Side-chain preferences of an antibody Fv against the toxin CcdB

The surface of the toxin CcdB covered by this antibody Fv consists mostly of strands and their connecting loops, together with the amino terminus and a short stretch of helix. It mixes exposed hydrophobic side chains with charged and polar ones. All structures and binding effects described here come from computational prediction, and none has been measured.

The target sequence is: MARFDIFRMGDALVLDCQADLLSDLPTRIVVPLLPKQKAPPAKKVLNPIFRIDQAEYVLATEFVACVDRRELGAWIGTLSHCERDVVGALNLLLTGF

The starting Fv is: VH: EVQLVESGGGLVQPGGSLRLSCAASGFTSSNYEVNWVRQAPGKGLEWVGQIIVSGSGVTTHYAESVKGRFTISRDDSKNSLYLQMNSLKTEDTAVYYCARNEGYPNSGFEYWGQGTTVTVSS VL: DIVMTQTPLSLSVTPGQPASISCKSSQSLTLYETMTFLNWVLQKPGQSPQRLIYEASNRASGVPDRFSGSGSGTDFTLKISRVEAEDVGVYYCMQFWSPPTFGQGTKLEIK

Folding the sequences together gives this model.
């Protein structure tokens, strides 16, 4: 199984950023994916932009949250091919690099 | 090319059990969603349940009409899914389909198998 | 559960004429005005179902351009610009916002 799956969570689209090694935990670390029109001003490394289907979404990394895994609803797809950008954003948020 | 093949259907008495299989081939994604859908004779499509295999783990959901009686499982080594049907009722008589996606956009219903027939009667 | 209501339930069409099928959901299926969790499925006589339209308006691979889908929120429409004999079958809308549910189906027949 690959990380960085996209789920609908209530009225939000989220990226599951939980490390594969820690997949057994009852909680998930998620980051909202916001349509470009609703996103905060994009900061270079912090807020990468991804095309999901026919629209662009901004990874709102500063809004990272811990959720119960049972809150994850419909499975939309994956951004596993974008690991470099996602990990870069999380590293910047958490460590400053 | 991708392919789904259902099997395991047959005639069973009320209260009995059957296990259906959904064999997948040609799919490349390790993350996937499979849905079981049934169709009673002369009736429309009815969703039965789903299994989602993702980085968040393996989750299952079931229609209320089958919850507690049907269980979806997978065999990691055979690229196959199973629908275990217990405590069968005559209203469970239907053709059973499995449906799966290959990539995005994911609805879990991109590809459908040919179906397998389950008949529950005395 | 999200209830999907189709109208009409049966449709008889002269070849070459247009057809239109309505689908209404009991709640919105559109997230952020950018993603819609609504598909159309066709089951031809004696065949397995096949995906026809995904995300309300996108034709699946191999589907002729005479098929079009539209709508958002709770109201959706499938149109066939010129019905051909091969279009007979039962058309279902379905949602995947929550655990999936199907409409009742619309049977298309040729006059």

Residues are numbered sequentially along each chain, not by an antibody convention. Each round applies one or more substitutions to the reference, the best design so far, which at first is the starting Fv.

Round 1 tests heavy-chain N106M + light-chain T34Y. Heavy-chain N106, in CDR-H3, rests against target I76, while light-chain T34, in CDR-L1, touches target A55 and hydrogen-bonds to target Y57. The variant is predicted to bind far worse than the reference. It cannot be placed reliably on the target, so its contacts are unknown. A tyrosine may be too large for the space the threonine fills, but the two effects cannot be separated.

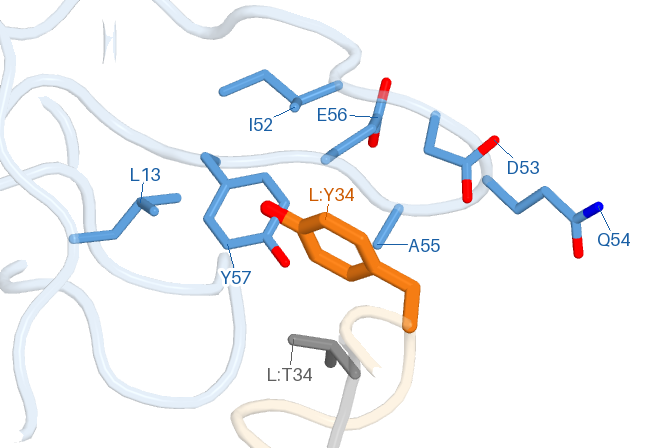
Light-chain T34Y is laid onto the earlier pose near target D53, A55 and Y57, with the old side chain gray, the new one orange and target residues blue. Throughout, dashed lines are the polar contacts of just the one model drawn; the text goes by what most predictions agree on, which may be fewer bonds.

Round 2 makes the single light-chain substitution L31A. This CDR-L1 leucine lies across target D11, A12 and L13. With L31A in place, predicted engagement of the target is much poorer than for the reference. No dependable binding geometry emerges. Alanine lacks the branched end of leucine, and probably leaves uncovered a patch that helps to seat the loop.

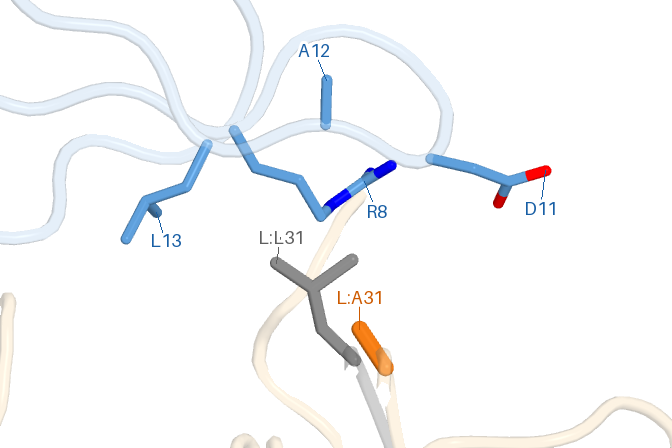
Light-chain L31A is overlaid on the earlier pose beside target R8, D11, A12 and L13.

Round 3 combines heavy-chain E33L + light-chain N58L. The glutamate, in CDR-H1, sits against target W75, and the asparagine, in CDR-L2, hydrogen-bonds to target Q54. Owing to this pair, the modelled complex strengthens, and the variant becomes the reference. Each leucine packs against its predecessor's partner. Elsewhere, light-chain Y32 gains a backbone hydrogen bond to target K38, and heavy-chain S56 leaves target F7. Leucine plausibly suits a tryptophan ring better than a carboxylate, which is costly to remove from water, although neither substitution is tested alone.

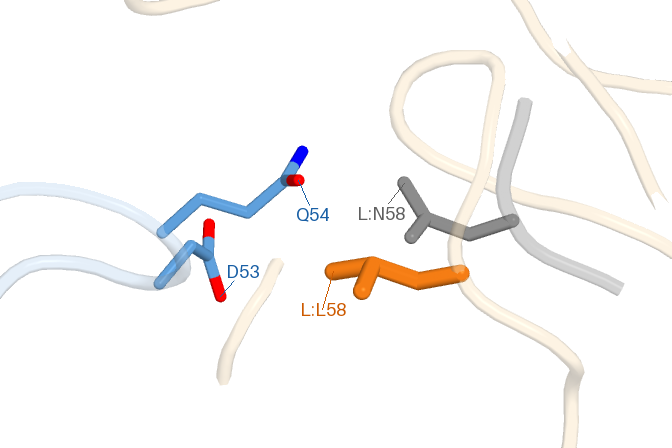
Light-chain N58L is shown with target D53 and Q54.

Round 4 introduces light-chain T34E, replacing the threonine that meets target A55 and bonds to target Y57. For this variant, predicted affinity falls relative to the reference. The glutamate gives up both partners and hydrogen-bonds to target Q37 instead. The site seems to suit a short side chain that can pack and bond at close range, and the new bond apparently does not repay the loss.

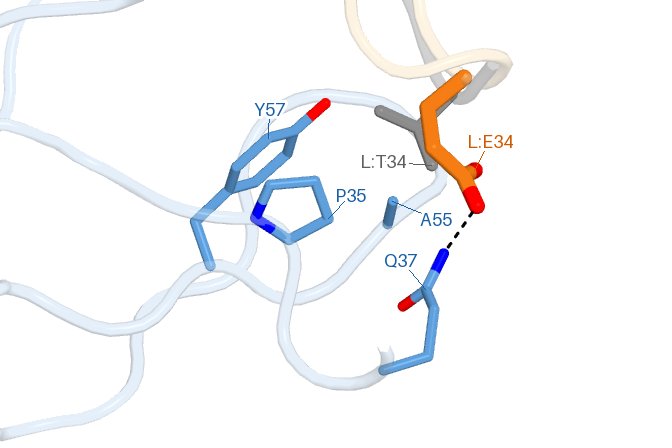
Light-chain T34E is shown among target P35, Q37, A55 and Y57.

Round 5 turns to CDR-H2 with heavy-chain S56D. In the reference, the serine lies against target R28 and its backbone hydrogen-bonds to target R69. The prediction is improved binding, so S56D is carried forward. The aspartate has no persistent contact with the target. Heavy-chain N31 now reaches target T78, while heavy-chain Y104 loses target G77 and light-chain M35 loses target L13. These contacts do not explain the gain. Longer-range attraction between the new negative charge and the target arginines is one possibility.

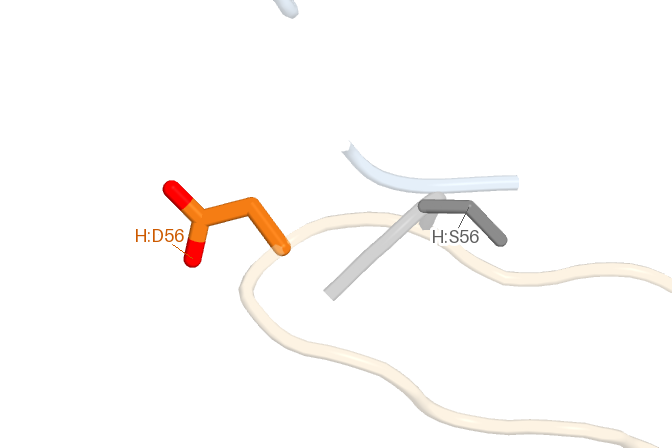
Heavy-chain S56D is shown with the old binder laid onto the new pose and no target residue near enough to draw.

Round 6 examines heavy-chain Y32Q + Y104A. The first tyrosine only grazes target W75, whereas the second, in CDR-H3, covers target I52, D53 and I76. In the model, this mutant looks like a step backward. Neither replacement holds a steady contact, and heavy-chain N31 slips away from target T78. Removal of the Y104 ring is the likelier cause, since alanine cannot span the same surface, but Y32Q may contribute.

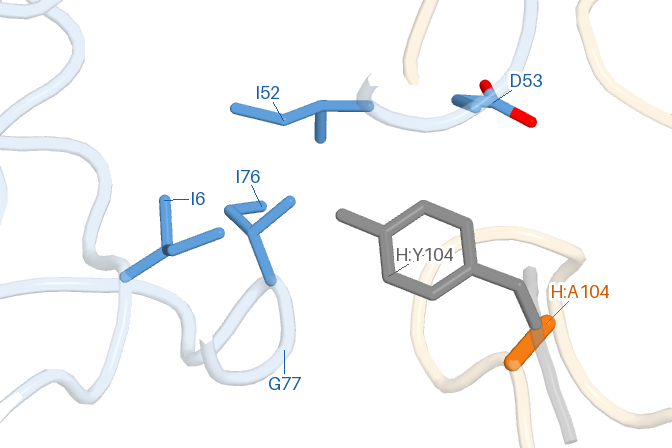
Heavy-chain Y104A is shown near target I52, D53, I76 and G77.

Round 7 pairs heavy-chain N106I + light-chain L31A. The asparagine now only brushes target I76, and the leucine still covers target D11, A12 and L13. The variant is expected to bind far more weakly than the reference. Neither new side chain settles on the target, and the backbone bond from light-chain Y32 to target K38 disappears. Because L31A alone is so damaging in round 2, it could account for the whole loss, and little can be inferred about N106I.

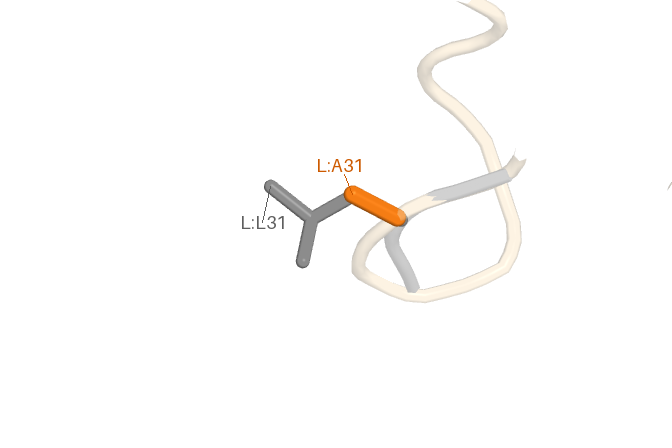
Light-chain L31A is shown with the old binder laid onto the new pose, where no target residue lies within drawing distance.

Round 8 tests heavy-chain S54Y, at a CDR-H2 serine that hydrogen-bonds to target D5. With S54Y in place, the target is predicted to be held much less well than by the reference. The tyrosine rests on target A2, and the bond to D5 is gone. Heavy-chain Y104 picks up target L79 and light-chain M35 regains target L13, while light-chain Y32 loses its bond to target K38. The ring probably carries its hydroxyl too far out to serve the aspartate, and the added packing does not compensate.

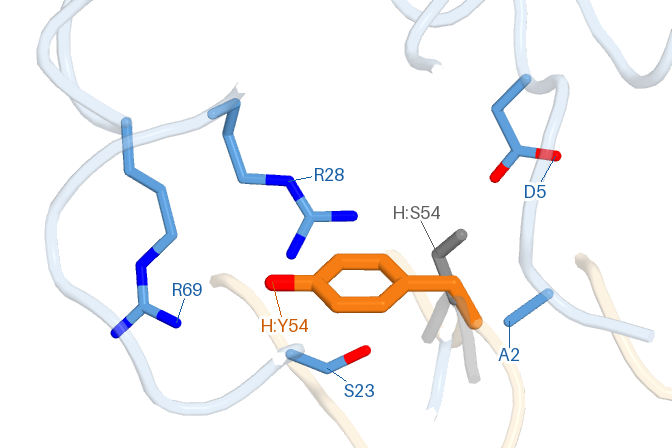
Heavy-chain S54Y is shown near target A2, D5, R28 and R69, with the old binder laid onto the new pose.

Round 9 combines heavy-chain Y32P + light-chain T34E. The tyrosine has only a glancing contact with target W75, and the threonine engages target A55 and Y57. Owing to these substitutions, the computed complex weakens greatly. The model finds no trustworthy arrangement of the partners. The loss is larger than that from T34E on an earlier reference, which suggests that proline adds harm of its own, perhaps by restricting the CDR-H1 backbone.

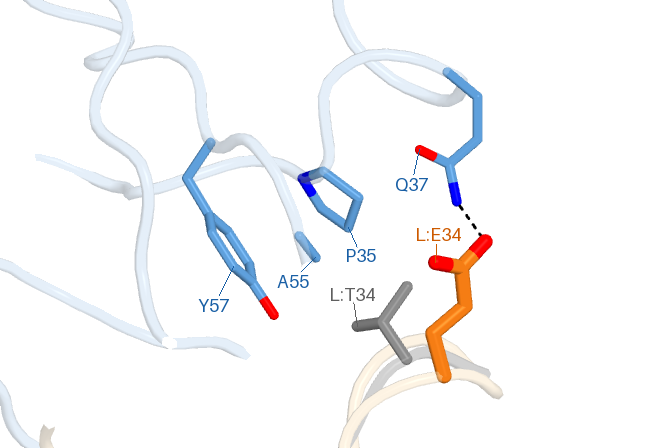
Light-chain T34E is drawn beside target P35, Q37, A55 and Y57.

Round 10 makes heavy-chain I52W + G57L, both in CDR-H2. The isoleucine leans on target W75, and the glycine just reaches target M1. For this variant, predicted affinity falls far below that of the reference. Its position on the target is too uncertain for contacts to be assigned. Both substitutions add bulk to one loop, so crowding near target W75 or the amino terminus is plausible, though neither can be singled out.

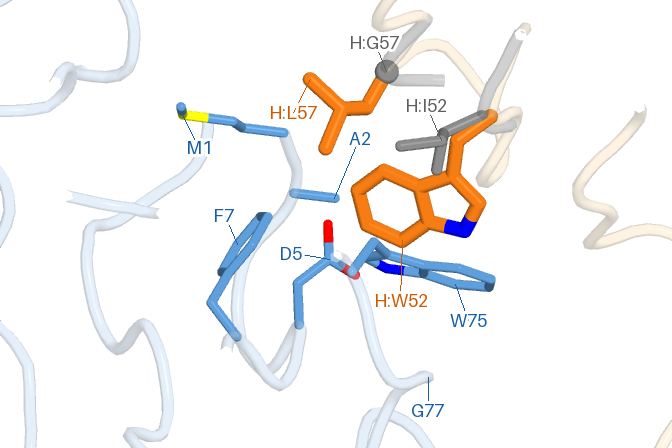
Heavy-chain I52W + G57L is overlaid on the earlier pose near target M1, A2, F7 and W75.

Round 11 tests heavy-chain G57S + N106I. Both original residues make marginal contacts, the glycine with target M1 and the asparagine with target I76. Here the prediction is stronger binding, and both substitutions enter the reference. The serine hydrogen-bonds to the backbone of target M1 and lies against M1 and A2, while the isoleucine packs against target D53. Light-chain M35 recovers target L13, and light-chain Y32 releases target K38. The gain probably comes from fuller contact at one or both of these little-used positions. It also supports L31A as the main liability in round 7.

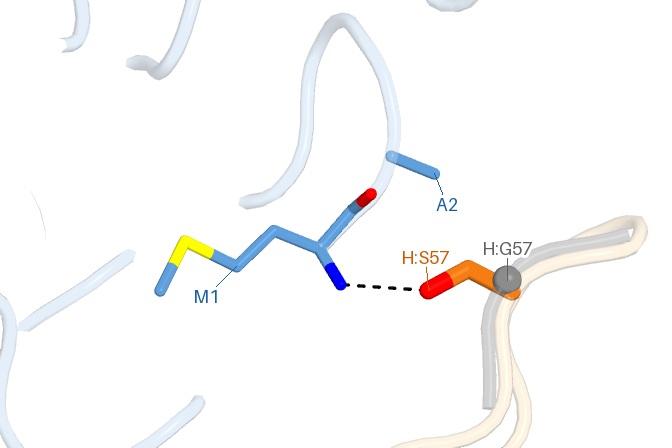
Heavy-chain G57S is shown with target M1 and A2.

Round 12 examines heavy-chain Y104V + light-chain Y32F. The heavy-chain tyrosine lies on target I52 and D53. The light-chain tyrosine, in CDR-L1, sits among target A12, L13, P35 and Y57 and hydrogen-bonds to the backbone of target L13 and L33. As modelled, this mutant looks like a large step backward. The Fv shifts on the target, neither new residue keeps a stable contact, and light-chain M35 loses target L13. Either the missing heavy-chain ring or the missing light-chain hydroxyl could be responsible.

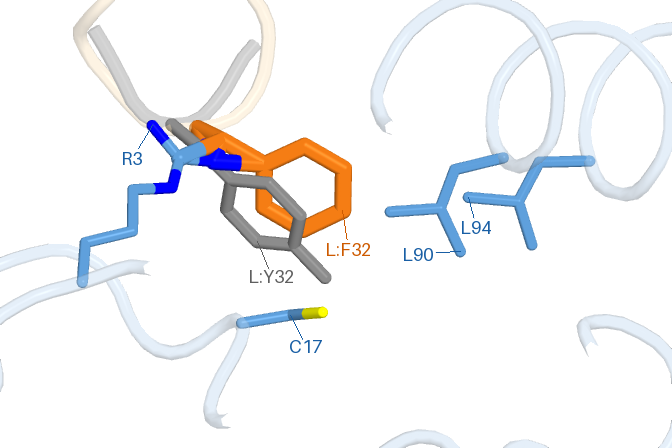
Light-chain Y32F is shown with the old binder laid onto the new pose, near target R3, C17, L90 and L94.

Round 13 makes light-chain Y32F + L58N. The tyrosine has the packing and backbone bonds just described, and the leucine rests on target Q54. The variant is predicted to bind about as well as the reference, which is retained. Phenylalanine keeps the tyrosine's packing partners without its hydrogen bonds. The asparagine hardly reaches target Q54, which now bonds to light-chain E55. Heavy-chain Y104 gains target I76, and heavy-chain S54 loses its packing against target W75. Unless the substitutions offset each other, the light-chain ring matters more than its hydroxyl. That reading points to heavy-chain Y104V for the loss in round 12, and to heavy-chain E33L for the gain in round 3.

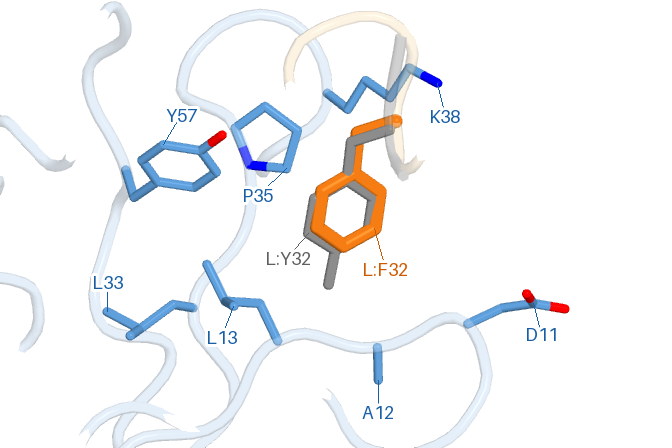
Light-chain Y32F is shown among target A12, L13, L33, P35 and Y57.

Round 14 pairs heavy-chain T59V + light-chain F96N. The threonine, in CDR-H2, hydrogen-bonds to the backbone of target M1, and the phenylalanine, in CDR-L3, skims target A74. With both substitutions in place, predicted engagement is about the same, and the reference is unchanged. Valine cannot form the side-chain bond and keeps only slight contact with target M1, while the asparagine has no lasting partner. Packing against target R8 passes from light-chain F37 to light-chain L31, and light-chain Y32 regains its backbone bond to target K38. Both positions seem tolerant, although these rearrangements may mask a small cost.

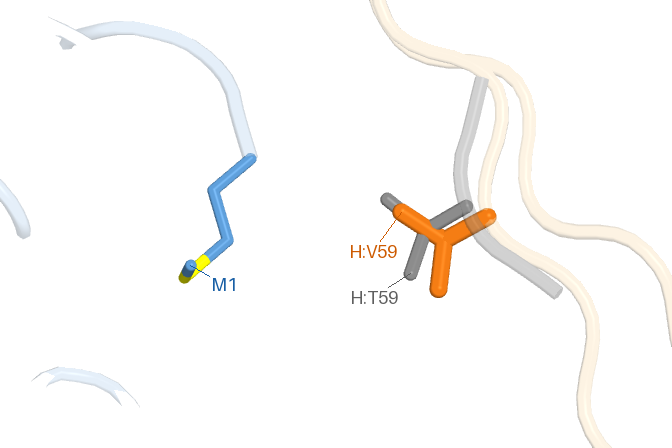
Heavy-chain T59V is shown next to target M1.

Round 15 tests light-chain T34E + W97T. The threonine touches target P35 and A55 and bonds to target Y57. The tryptophan, in CDR-L3, lies against target R8 and hydrogen-bonds to it through its own backbone. Owing to this pair, the predicted complex weakens sharply. The glutamate again turns to target Q37, and the new threonine still touches target R8 but lacks the bond. A salt bridge from light-chain E33 to target K38 and packing of light-chain L31 on target R8 do not rescue the variant. Losing an aromatic ring beside an arginine, generally a favorable pairing, may add to the cost of T34E.

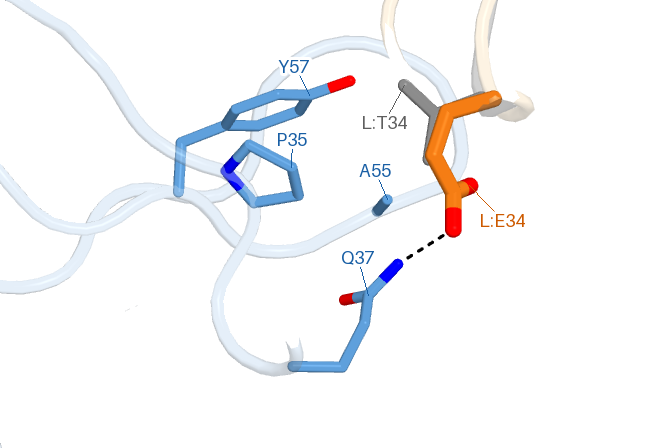
Light-chain T34E is pictured with target P35, Q37, A55 and Y57.

The best design overall is that of round 11, which carries heavy-chain E33L + S56D + G57S + N106I and light-chain N58L. It is predicted to bind far better than the starting Fv, and its interface is modelled with confidence.

Its sequence is: VH: EVQLVESGGGLVQPGGSLRLSCAASGFTSSNYLVNWVRQAPGKGLEWVGQIIVSGDSVTTHYAESVKGRFTISRDDSKNSLYLQMNSLKTEDTAVYYCARNEGYPISGFEYWGQGTTVTVSS VL: DIVMTQTPLSLSVTPGQPASISCKSSQSLTLYETMTFLNWVLQKPGQSPQRLIYEASLRASGVPDRFSGSGSGTDFTLKISRVEAEDVGVYYCMQFWSPPTFGQGTKLEIK

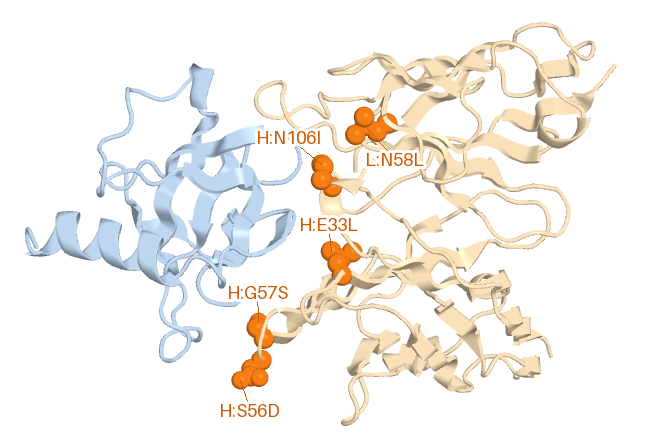
The whole final complex is shown with the target pale blue, the binder pale orange and the side chains that differ from the start as orange spheres.

Taken together, the predictions favor a binder that covers the exposed hydrophobic patches of CcdB and places small polar side chains beside them. The clearest evidence comes from single substitutions. These favor leucine at light-chain 31 over target D11 to L13, threonine at light-chain 34 beside target Y57, serine at heavy-chain 54 facing target D5, and aspartate at heavy-chain 56, although the last has no direct contact to explain it.

The paired substitutions suggest, less firmly, aromatic rings at heavy-chain 104 and light-chain 32 and 97, and medium-sized aliphatic residues at heavy-chain 33 and 52 against target W75. They also favor serine at heavy-chain 57, by the target's amino terminus, together with isoleucine at heavy-chain 106. Heavy-chain 59 and light-chain 58 and 96 appear more permissive. The predictions argue against trimming the large packing residues, adding bulk to CDR-H2, lengthening the side chain at light-chain 34 and, tentatively, placing proline at heavy-chain 32.